Antibody designs against the putative ribosomal protein YlxQ

An arginine in a loop just beyond a helix marked the site on YlxQ, a putative ribosomal protein from an unclassified Candidatus Izimaplasma. The binder was an antibody Fv. All structures were modelled, and every statement about binding was a prediction from those models rather than a measurement.

Target: MNKKILNLLGLAYRARKVVLGQEFVLKELARTPNTVVFLASDSGDNIKKKINDKTKIYDFTLITQFTAEEISKAMGKENRRLVLVNDKGFNKKFREYLNS

Starting design: VH: QVQLQESGAELMKPGASVKLSCKTSGYDFEYGIMEWLKQRPGHGLEWVGEIIPVIGYTKYNEKFKGRATFTADTSSNMAYMQLSSLTTEDSAIYYCAREIETNYRIFDYWGQGTSVTVSS VL: DIVMTQSPSSLSVSAGEKVTLSCKSSQSLYLSFFGKNTLAWYQQKPGQAPKLLIYGASTRYSGVPDRFTGSGSGTDFTLTISSVQAEDLAVYYCQNNLGDPITFGAGTKLELK

Folding the sequences together gives this model.
């Protein structure tokens, strides 16, 4: 299941359905409902708190079981700790995988 | 070896519907993106749209929206395009193509093309 | 829609000559998210499907001979064939992969004398 989630993230990245970077992710959370957000399990406390505080304001699915290395490798990138997926089709499938 | 094998030529009347198929092998069809293209002499290549089989996502060029329908069967590695309400302007060669794994909507493997002829 | 303009529409050259094909887009094809120009070139020989030559404006696809060189950025792109060979008889298309829909140029037909 974790392998399917990471594979789907890689496909979402290739399809231009992800938002990278803390500033851009936080802006997108305010604009787009029901997104899926990957926050690396090994992130610092400051970003964890910021994202957790946003769960009280906005309706999105937060995925926290993957390290920055796992998230980055899934997209063929480096040093990626925070990724938002803003496509309804991808996000429905992510939620299906998380609930199976 | 990646292969895309399209269905045979179609002779159609105006107003009919046609369903074209594309059988794939040699790559992960389910987690890929399949594209459909139209080519008419004098009009070059047009993007018809795409399907992402794993999520059932479809996107259509507005010129074909409401007339084109994409489906996929991941158990048989088959993609399908149905085009309804045919006119003589739909006479063309139709390609299925897969997306190169490194770049969105760049096509490295193409089917051989299916000729569709619409005449009264 | 992004308009892709190719020139010339056709040309005839002798084997061994250098040719340069032009492709211009109605808007910039640079996509900062990926740090790349969203431009590809295809070769279509008579009776065949198109074949990918160049993507990202300048990256050769696997197996494409060194004589094919893509260059340019923004709105102006070129495909250069440094020494044309008999098998290069084809129509050459440029394509943007930025727009929605993506679009192709009308093609340049290369004929050999």
């Amino acid at each position: 299941m974790n392998k399917k989630i990471l594979n789907l993230l890689g496909l979402a990245y290739r399809a231009r359905k992800v938002v990278l970077g803390q500033e851009f992710v936080l802006k997108e959370l305010a604009r787009t409902p029901n997104t899926v957000v990957f926050l690396a399990s090994d992130s610092g406390d400051n970003i964890k708190k910021k994202i957790n505080d946003k769960t009280k304001i906005y309706d999105f699915t937060l995925i926290t079981q993957f390290t920055a290395e796992e998230i980055s490798k899934a997209m063929g990138k480096e040093n990626r700790r925070l990724v938002l997926v803003n496509d309804k089709g991808f996000n429905k499938k992510f939620r299906e995988y998380l609930n199976s | 070896q990646v292969q895309l094998q399209e269905s045979g030529a179609e002779l159609m009347k105006p107003g009919a519907s046609v369903k074209l198929s594309c059988k794939t092998s040699g790559y992960d069809f389910e987690y890929g993106i399949m594209e459909w293209l139209k080519q008419r002499p004098g009009h070059g290549l047009e993007w018809v749209g795409e399907i992402i089989p794993v999520i059932g996502y479809t996107k259509y060029n507005e010129k074909f929206k409401g007339r084109a329908t994409f489906t996929a069967d991941t158990s048989s590695n088959m993609a399908y395009m149905q085009l309804s309400s045919l006119t003589t302007e739909d006479s063309a060669i139709y390609y299925c193509a897969r997306e190169i794994e490194t770049n969105y909507r760049i096509f490295d493997y193409w089917g051989q093309g299916t000729s569709v002829t619409v005449s009264s | 829609d992004i308009v892709m303009t190719q020139s010339p529409s056709s040309l005839s050259v002798s084997a061994g000559e250098k040719v340069t094909l032009s492709c211009k887009s109605s808007q910039s094809l640079y996509l900062s998210f990926f740090g790349k120009n969203t431009l590809a070139w295809y070769q279509q020989k008579p009776g065949q499907a198109p074949k990918l030559l160049i993507y990202g404006a300048s990256t050769r696809y696997s197996g494409v001979p060194d004589r094919f060189t893509g260059s340019g950025s923004g709105t102006d792109f070129t495909l250069t064939i440094s020494s044309v060979q008999a098998e290069d008889l084809a129509v050459y298309y440029c394509q943007n992969n930025l727009g929605d829909p993506i679009t192709f140029g009308a093609g340049t037909k290369l004929e050999l004398k």

Numbering ran sequentially along each chain; residues without a VH or VL label belong to the target. At the start, the loop arginine, Arg16, met VL Leu31, Phe34 and Asn97 and VH Tyr104. VH Tyr31, Ile33, Ile52 and Ile55 lay against the neighbouring helices. Each design was built on the best design so far and compared with it.

The first design changed VH Glu99 to Leu and VL Phe34 to Gln, with a large predicted loss. The glutamate had formed a salt bridge with Arg14, and the phenylalanine had packed against Tyr13 and Arg16. No reliable pose emerged, so neither edit could be blamed alone.

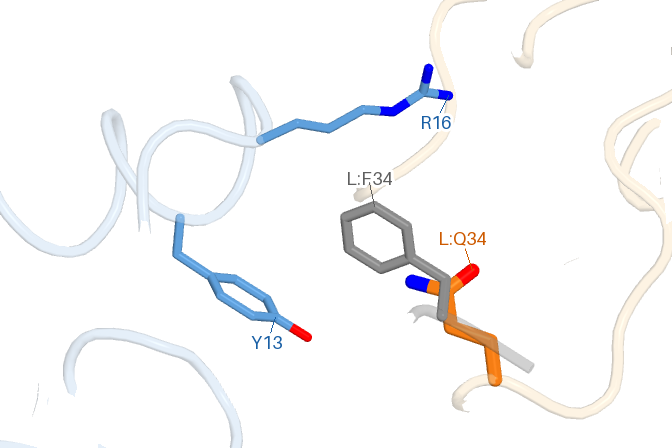
VL Phe34 to Gln overlaid on the earlier pose, with the old side chain gray, the new one orange and target Tyr13 and Arg16 blue. Throughout, dashed lines are the polar contacts of just the one model drawn; the text goes by what most predictions agree on, which may be fewer bonds.

Changing VH Ile52 to Met was predicted to diminish binding sharply. This CDR-H2 isoleucine had rested on Phe90, and with methionine the complex could not be placed confidently. Both are hydrophobic, which suggested that the compact, branched shape mattered too.

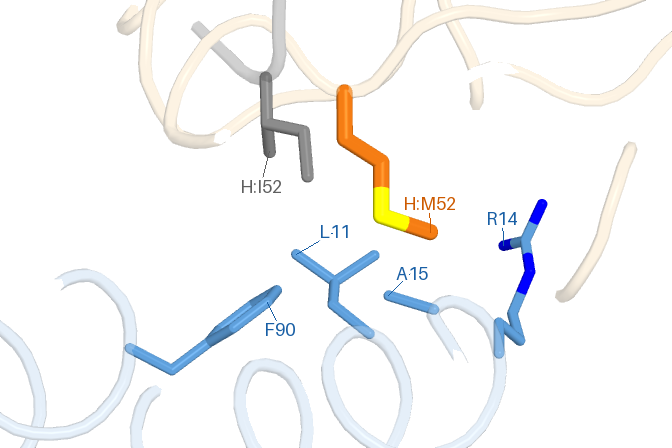
VH Ile52 to Met near target Leu11, Arg14, Ala15 and Phe90.

With VH Gly32 to Ser and VL Leu98 to Tyr, computed binding went up, and both edits were kept. VH position 32 went from grazing Arg14 to grazing Leu11, while VL position 98 still only brushed Arg16. VH Tyr31 gained packing on Leu8, a possible source of the gain. The VH Glu99 salt bridge disappeared, so it was evidently dispensable.

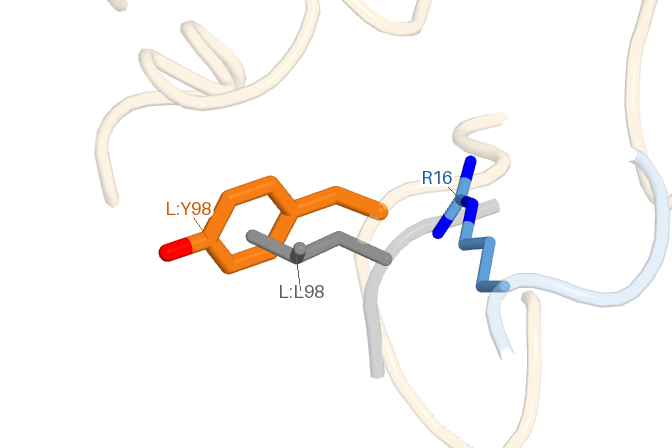
VL Leu98 to Tyr beside target Arg16.

VH Asn103 to Ser and VH Tyr104 to His left predicted binding about the same and were dropped. Neither residue at VH 103 held a lasting contact. Histidine kept the tyrosine's packing on Ala15 and Arg16 but not Arg14, so a smaller ring seemed adequate.

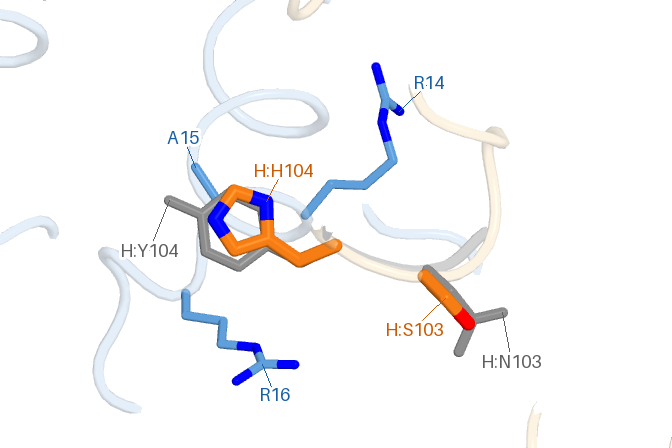
VH Tyr104 to His and Asn103 to Ser, with target Arg14, Ala15 and Arg16.

VH Ile52 to Glu together with VH Ile55 to Thr was computed to be highly unfavorable. The first isoleucine had covered Leu11 and Phe90, the second Gly89, Phe90 and Lys93. The variant found no dependable pose, plausibly because charged and polar groups suited this greasy patch poorly.

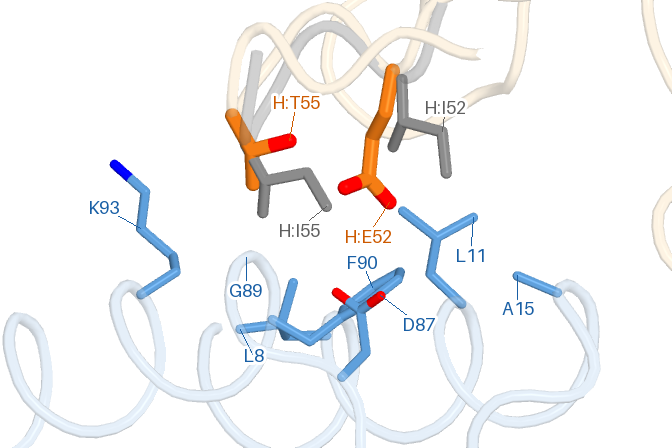
VH Ile52 to Glu and Ile55 to Thr overlaid on the earlier pose, near target Leu11, Gly89, Phe90 and Lys93.

VL Phe33 to Lys and VL Tyr98 to Arg made little predicted difference and were not kept. Lysine gave up the ring's contact with Leu20, and arginine skimmed Arg16 as tyrosine had. Neither aromatic side chain appeared essential.

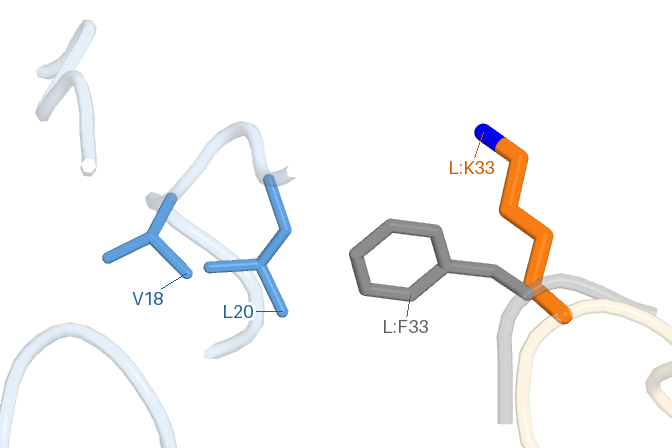
VL Phe33 to Lys near target Val18 and Leu20.

The single edit VL Asp100 to Thr was expected to enhance affinity and was carried forward. Neither side chain touched the target consistently, so the effect was presumably indirect, perhaps through the shape of CDR-L3. VH Tyr31 gained packing on Lys4 and VL Leu31 on Arg16, although VH Arg105 also drew near the like-charged Arg16.

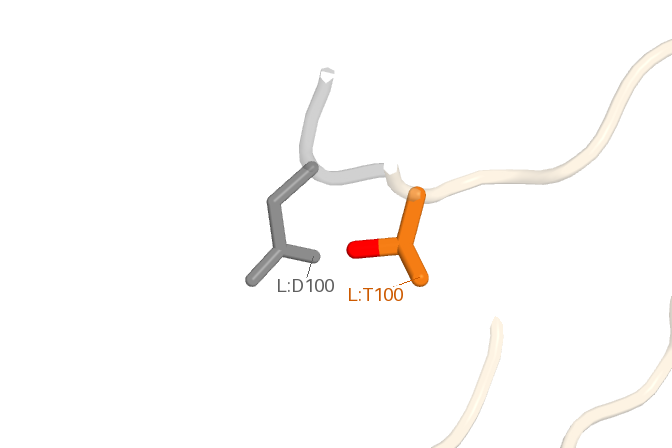
VL Asp100 to Thr, with no target residue close enough to draw.

VH Tyr57 to Ser, Glu99 to Asn and Ile106 to Val gave a predicted gain and became the best design so far. None of these positions had a steady contact before or after. VH Tyr31 lost packing on Lys4 and Tyr97, and VL Phe33 on Arg16, so the contacts did not explain the result.

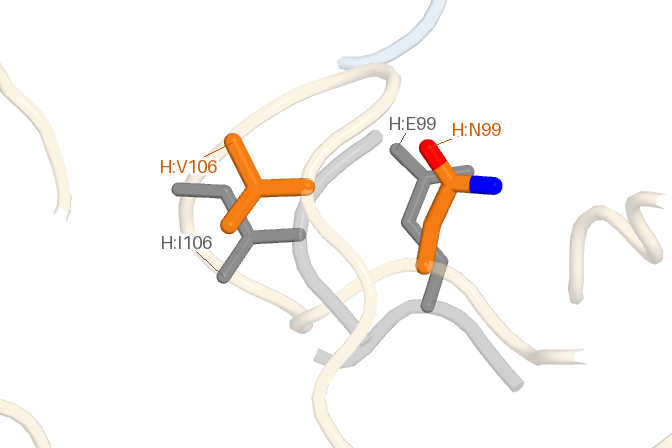
VH Glu99 to Asn and Ile106 to Val, with no target residue within drawing range.

Computed binding held level with VL Phe33 to Met, which was set aside. Packing on Tyr13 vanished, as did the close approach of VH Arg105 to Arg16. The ring at this CDR-L1 position again looked optional.

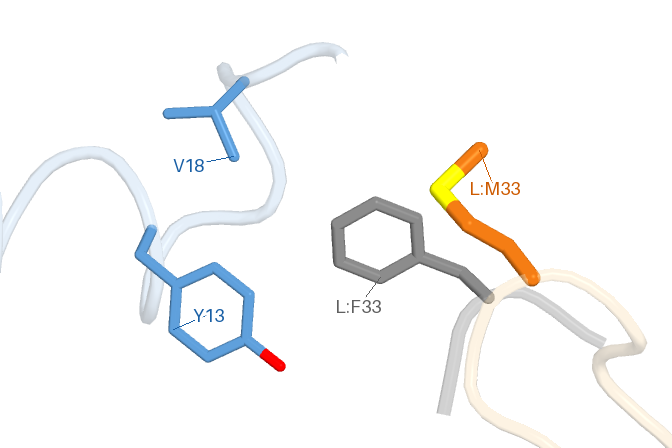
VL Phe33 to Met near target Tyr13 and Val18.

VH Tyr31 to Arg, VH Ile52 to Pro and VL Leu31 to Ile were expected to reduce affinity greatly. The tyrosine had packed on Asn7 and Leu8 and hydrogen-bonded to Tyr97, the isoleucine had met Phe90, and the leucine Arg16. No trustworthy pose remained, and with three contacting residues replaced, the cause could not be isolated.

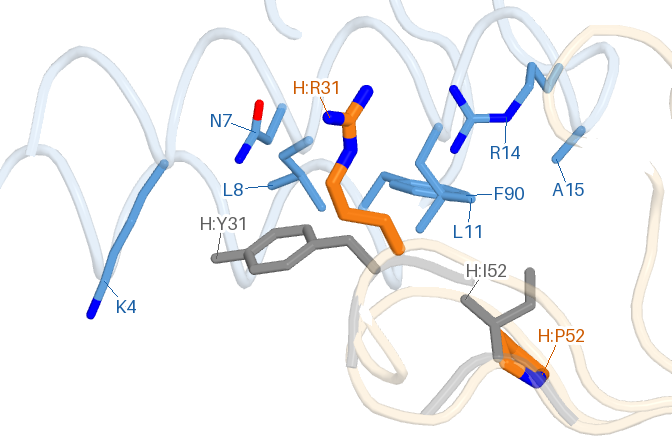
VH Tyr31 to Arg and Ile52 to Pro overlaid on the earlier pose, near target Asn7, Leu8, Leu11 and Phe90.

For VH Ile33 to Thr, Val54 to Phe and Ile55 to Ala, computed binding went down steeply. The antibody sat in a different pose, with VH position 33 moving from Leu11 to Arg14. The new phenylalanine reached Leu8, Gly89, Phe90 and Lys93, where valine had met only Lys93, but alanine retained just Phe90. The bulky ring apparently could not make up for trimming two isoleucines.

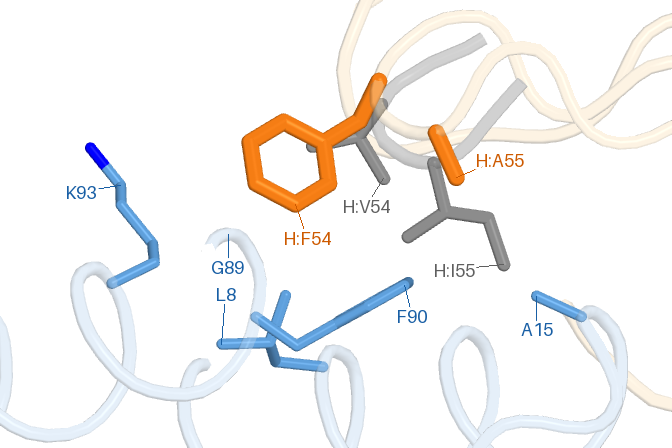
VH Val54 to Phe and Ile55 to Ala, with the old binder overlaid on the new pose, near target Leu8, Gly89, Phe90 and Lys93.

A large predicted loss followed VH Ile52 to Lys, VH Tyr104 to Thr and VL Tyr98 to Phe. The original residues had respectively packed on Phe90, spanned Arg14 to Arg16, and made a backbone hydrogen bond to Arg16. The pose became uncertain, as with every replacement of VH Ile52, though the other edits may have contributed.

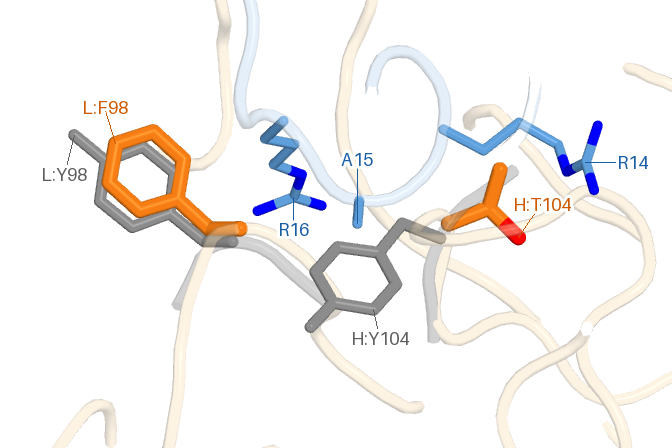
VH Tyr104 to Thr and VL Tyr98 to Phe overlaid on the earlier pose, beside target Arg14, Ala15 and Arg16.

VL Asn97 to Tyr was computed to be neutral and was not adopted. The hydrogen bond to Arg16 survived, as a backbone bond can when the side chain changes. VL Phe33 regained packing on Arg16 without evident benefit.

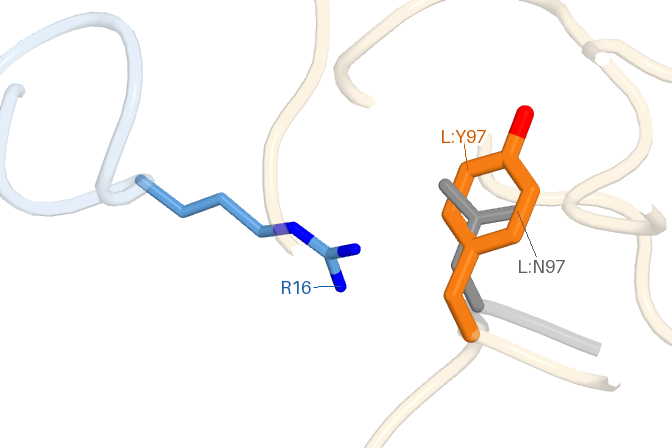
VL Asn97 to Tyr beside target Arg16.

VH Asn99 to Ser, VL Phe33 to Met and VL Gly99 to Asn brought no clear predicted change and were left behind. VH position 99 stayed out of contact, methionine traded packing on Tyr13 for a faint touch on Val18, and VL position 99 lost its marginal contact with Arg16. All three seemed peripheral.

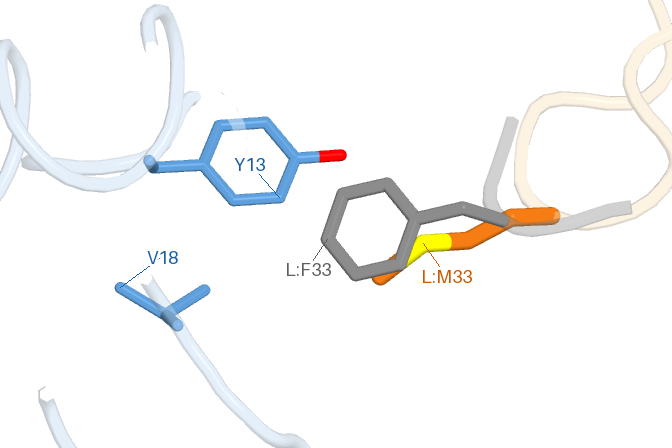
VL Phe33 to Met, with target Tyr13 and Val18.

VH Ile33 to Trp, VH Glu101 to Asn and VL Thr38 to Ser were computed to be unfavorable. Tryptophan kept Leu11 and added Arg14 and Ala15, asparagine turned a glancing contact with Arg14 into a backbone hydrogen bond, and serine lost a light touch on Arg16. VL Phe33 gained packing on Arg16, but VH Tyr104 lost it. The larger ring may have crowded the interface despite the added contacts.

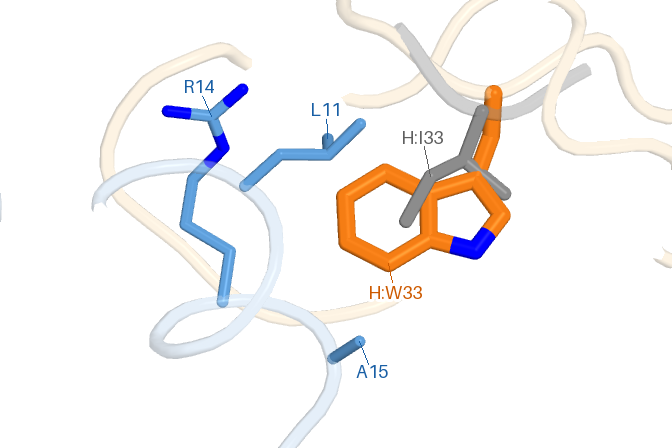
VH Ile33 to Trp against target Leu11, Arg14 and Ala15.

VH Thr102 to Glu, VL Phe34 to Tyr and VL Gly99 to Asn were predicted to boost binding and were retained. The tyrosine lost the contact with Tyr13 but still packed on Arg16 and now hydrogen-bonded to it, a natural pairing for a hydroxyl-bearing ring and an arginine. The other two new residues made no steady contact. VH Tyr31 gained Leu11, VH Ile33 gained Ala15, VH Glu101 packed on Arg14, and VH Arg105 drew away from Arg16. No edit could be credited alone.

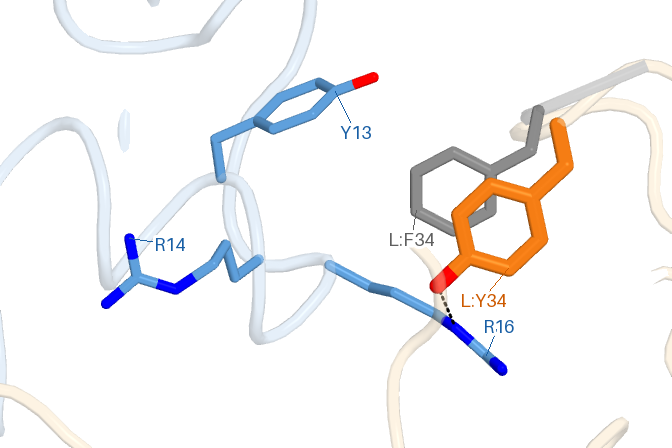
VL Phe34 to Tyr with target Tyr13, Arg14 and Arg16.

VH Glu101 to Trp and VL Leu31 to Trp produced a predicted loss. The tryptophans packed on Arg14 and Arg16 respectively, like their predecessors. However, VL Tyr34 lost its hydrogen bond, VL Phe33 left Tyr13 and Arg16, and VH Arg105 returned toward Arg16. The added bulk probably disturbed these neighbours, and an acid near Arg14 was gone.

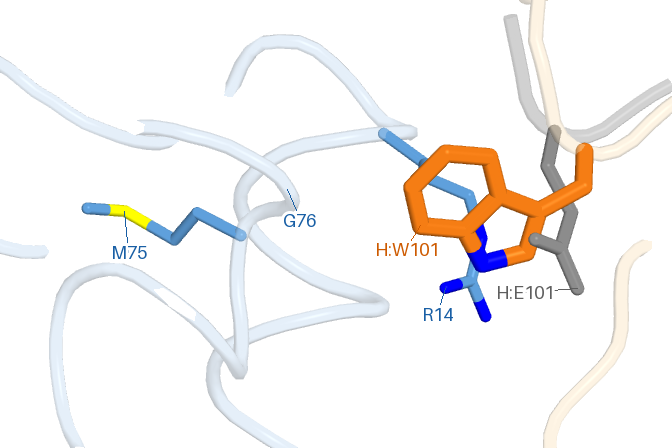
VH Glu101 to Trp near target Arg14, Met75 and Gly76.

The best design overall carried VH Ser32, Ser57, Asn99, Glu102 and Val106, and VL Tyr34, Tyr98, Asn99 and Thr100. It showed a large predicted gain over the start, with a confidently modelled interface.

Final design: VH: QVQLQESGAELMKPGASVKLSCKTSGYDFEYSIMEWLKQRPGHGLEWVGEIIPVIGSTKYNEKFKGRATFTADTSSNMAYMQLSSLTTEDSAIYYCARNIEENYRVFDYWGQGTSVTVSS VL: DIVMTQSPSSLSVSAGEKVTLSCKSSQSLYLSFYGKNTLAWYQQKPGQAPKLLIYGASTRYSGVPDRFTGSGSGTDFTLTISSVQAEDLAVYYCQNNYNTPITFGAGTKLELK

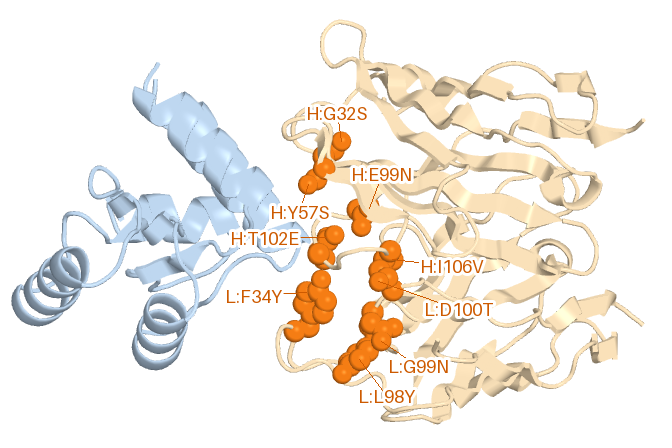
The final complex, with the target pale blue, the binder pale orange and side chains that differ from the start as orange spheres.

The predictions favored medium-sized, branched hydrophobic residues over Leu11, Ala15 and Phe90: isoleucine at VH 33, 55 and especially 52. Beside them, VH Tyr31 packed along Asn7, Leu8 and Leu11 and hydrogen-bonded to Tyr97. Around Arg16, they favored packing plus hydrogen bonds, from a ring at VH 104, VL Leu31, VL Tyr34 and the backbone bonds at VL 97 and 98, with VH Glu101 against Arg14. VL 33, 97 and 98 tolerated other side chains, and edits away from the contacts could also help. The predictions argued against replacing VH Ile52, against shrinking or adding polarity to the other isoleucines, and against the designs that placed tryptophan beside the two arginines.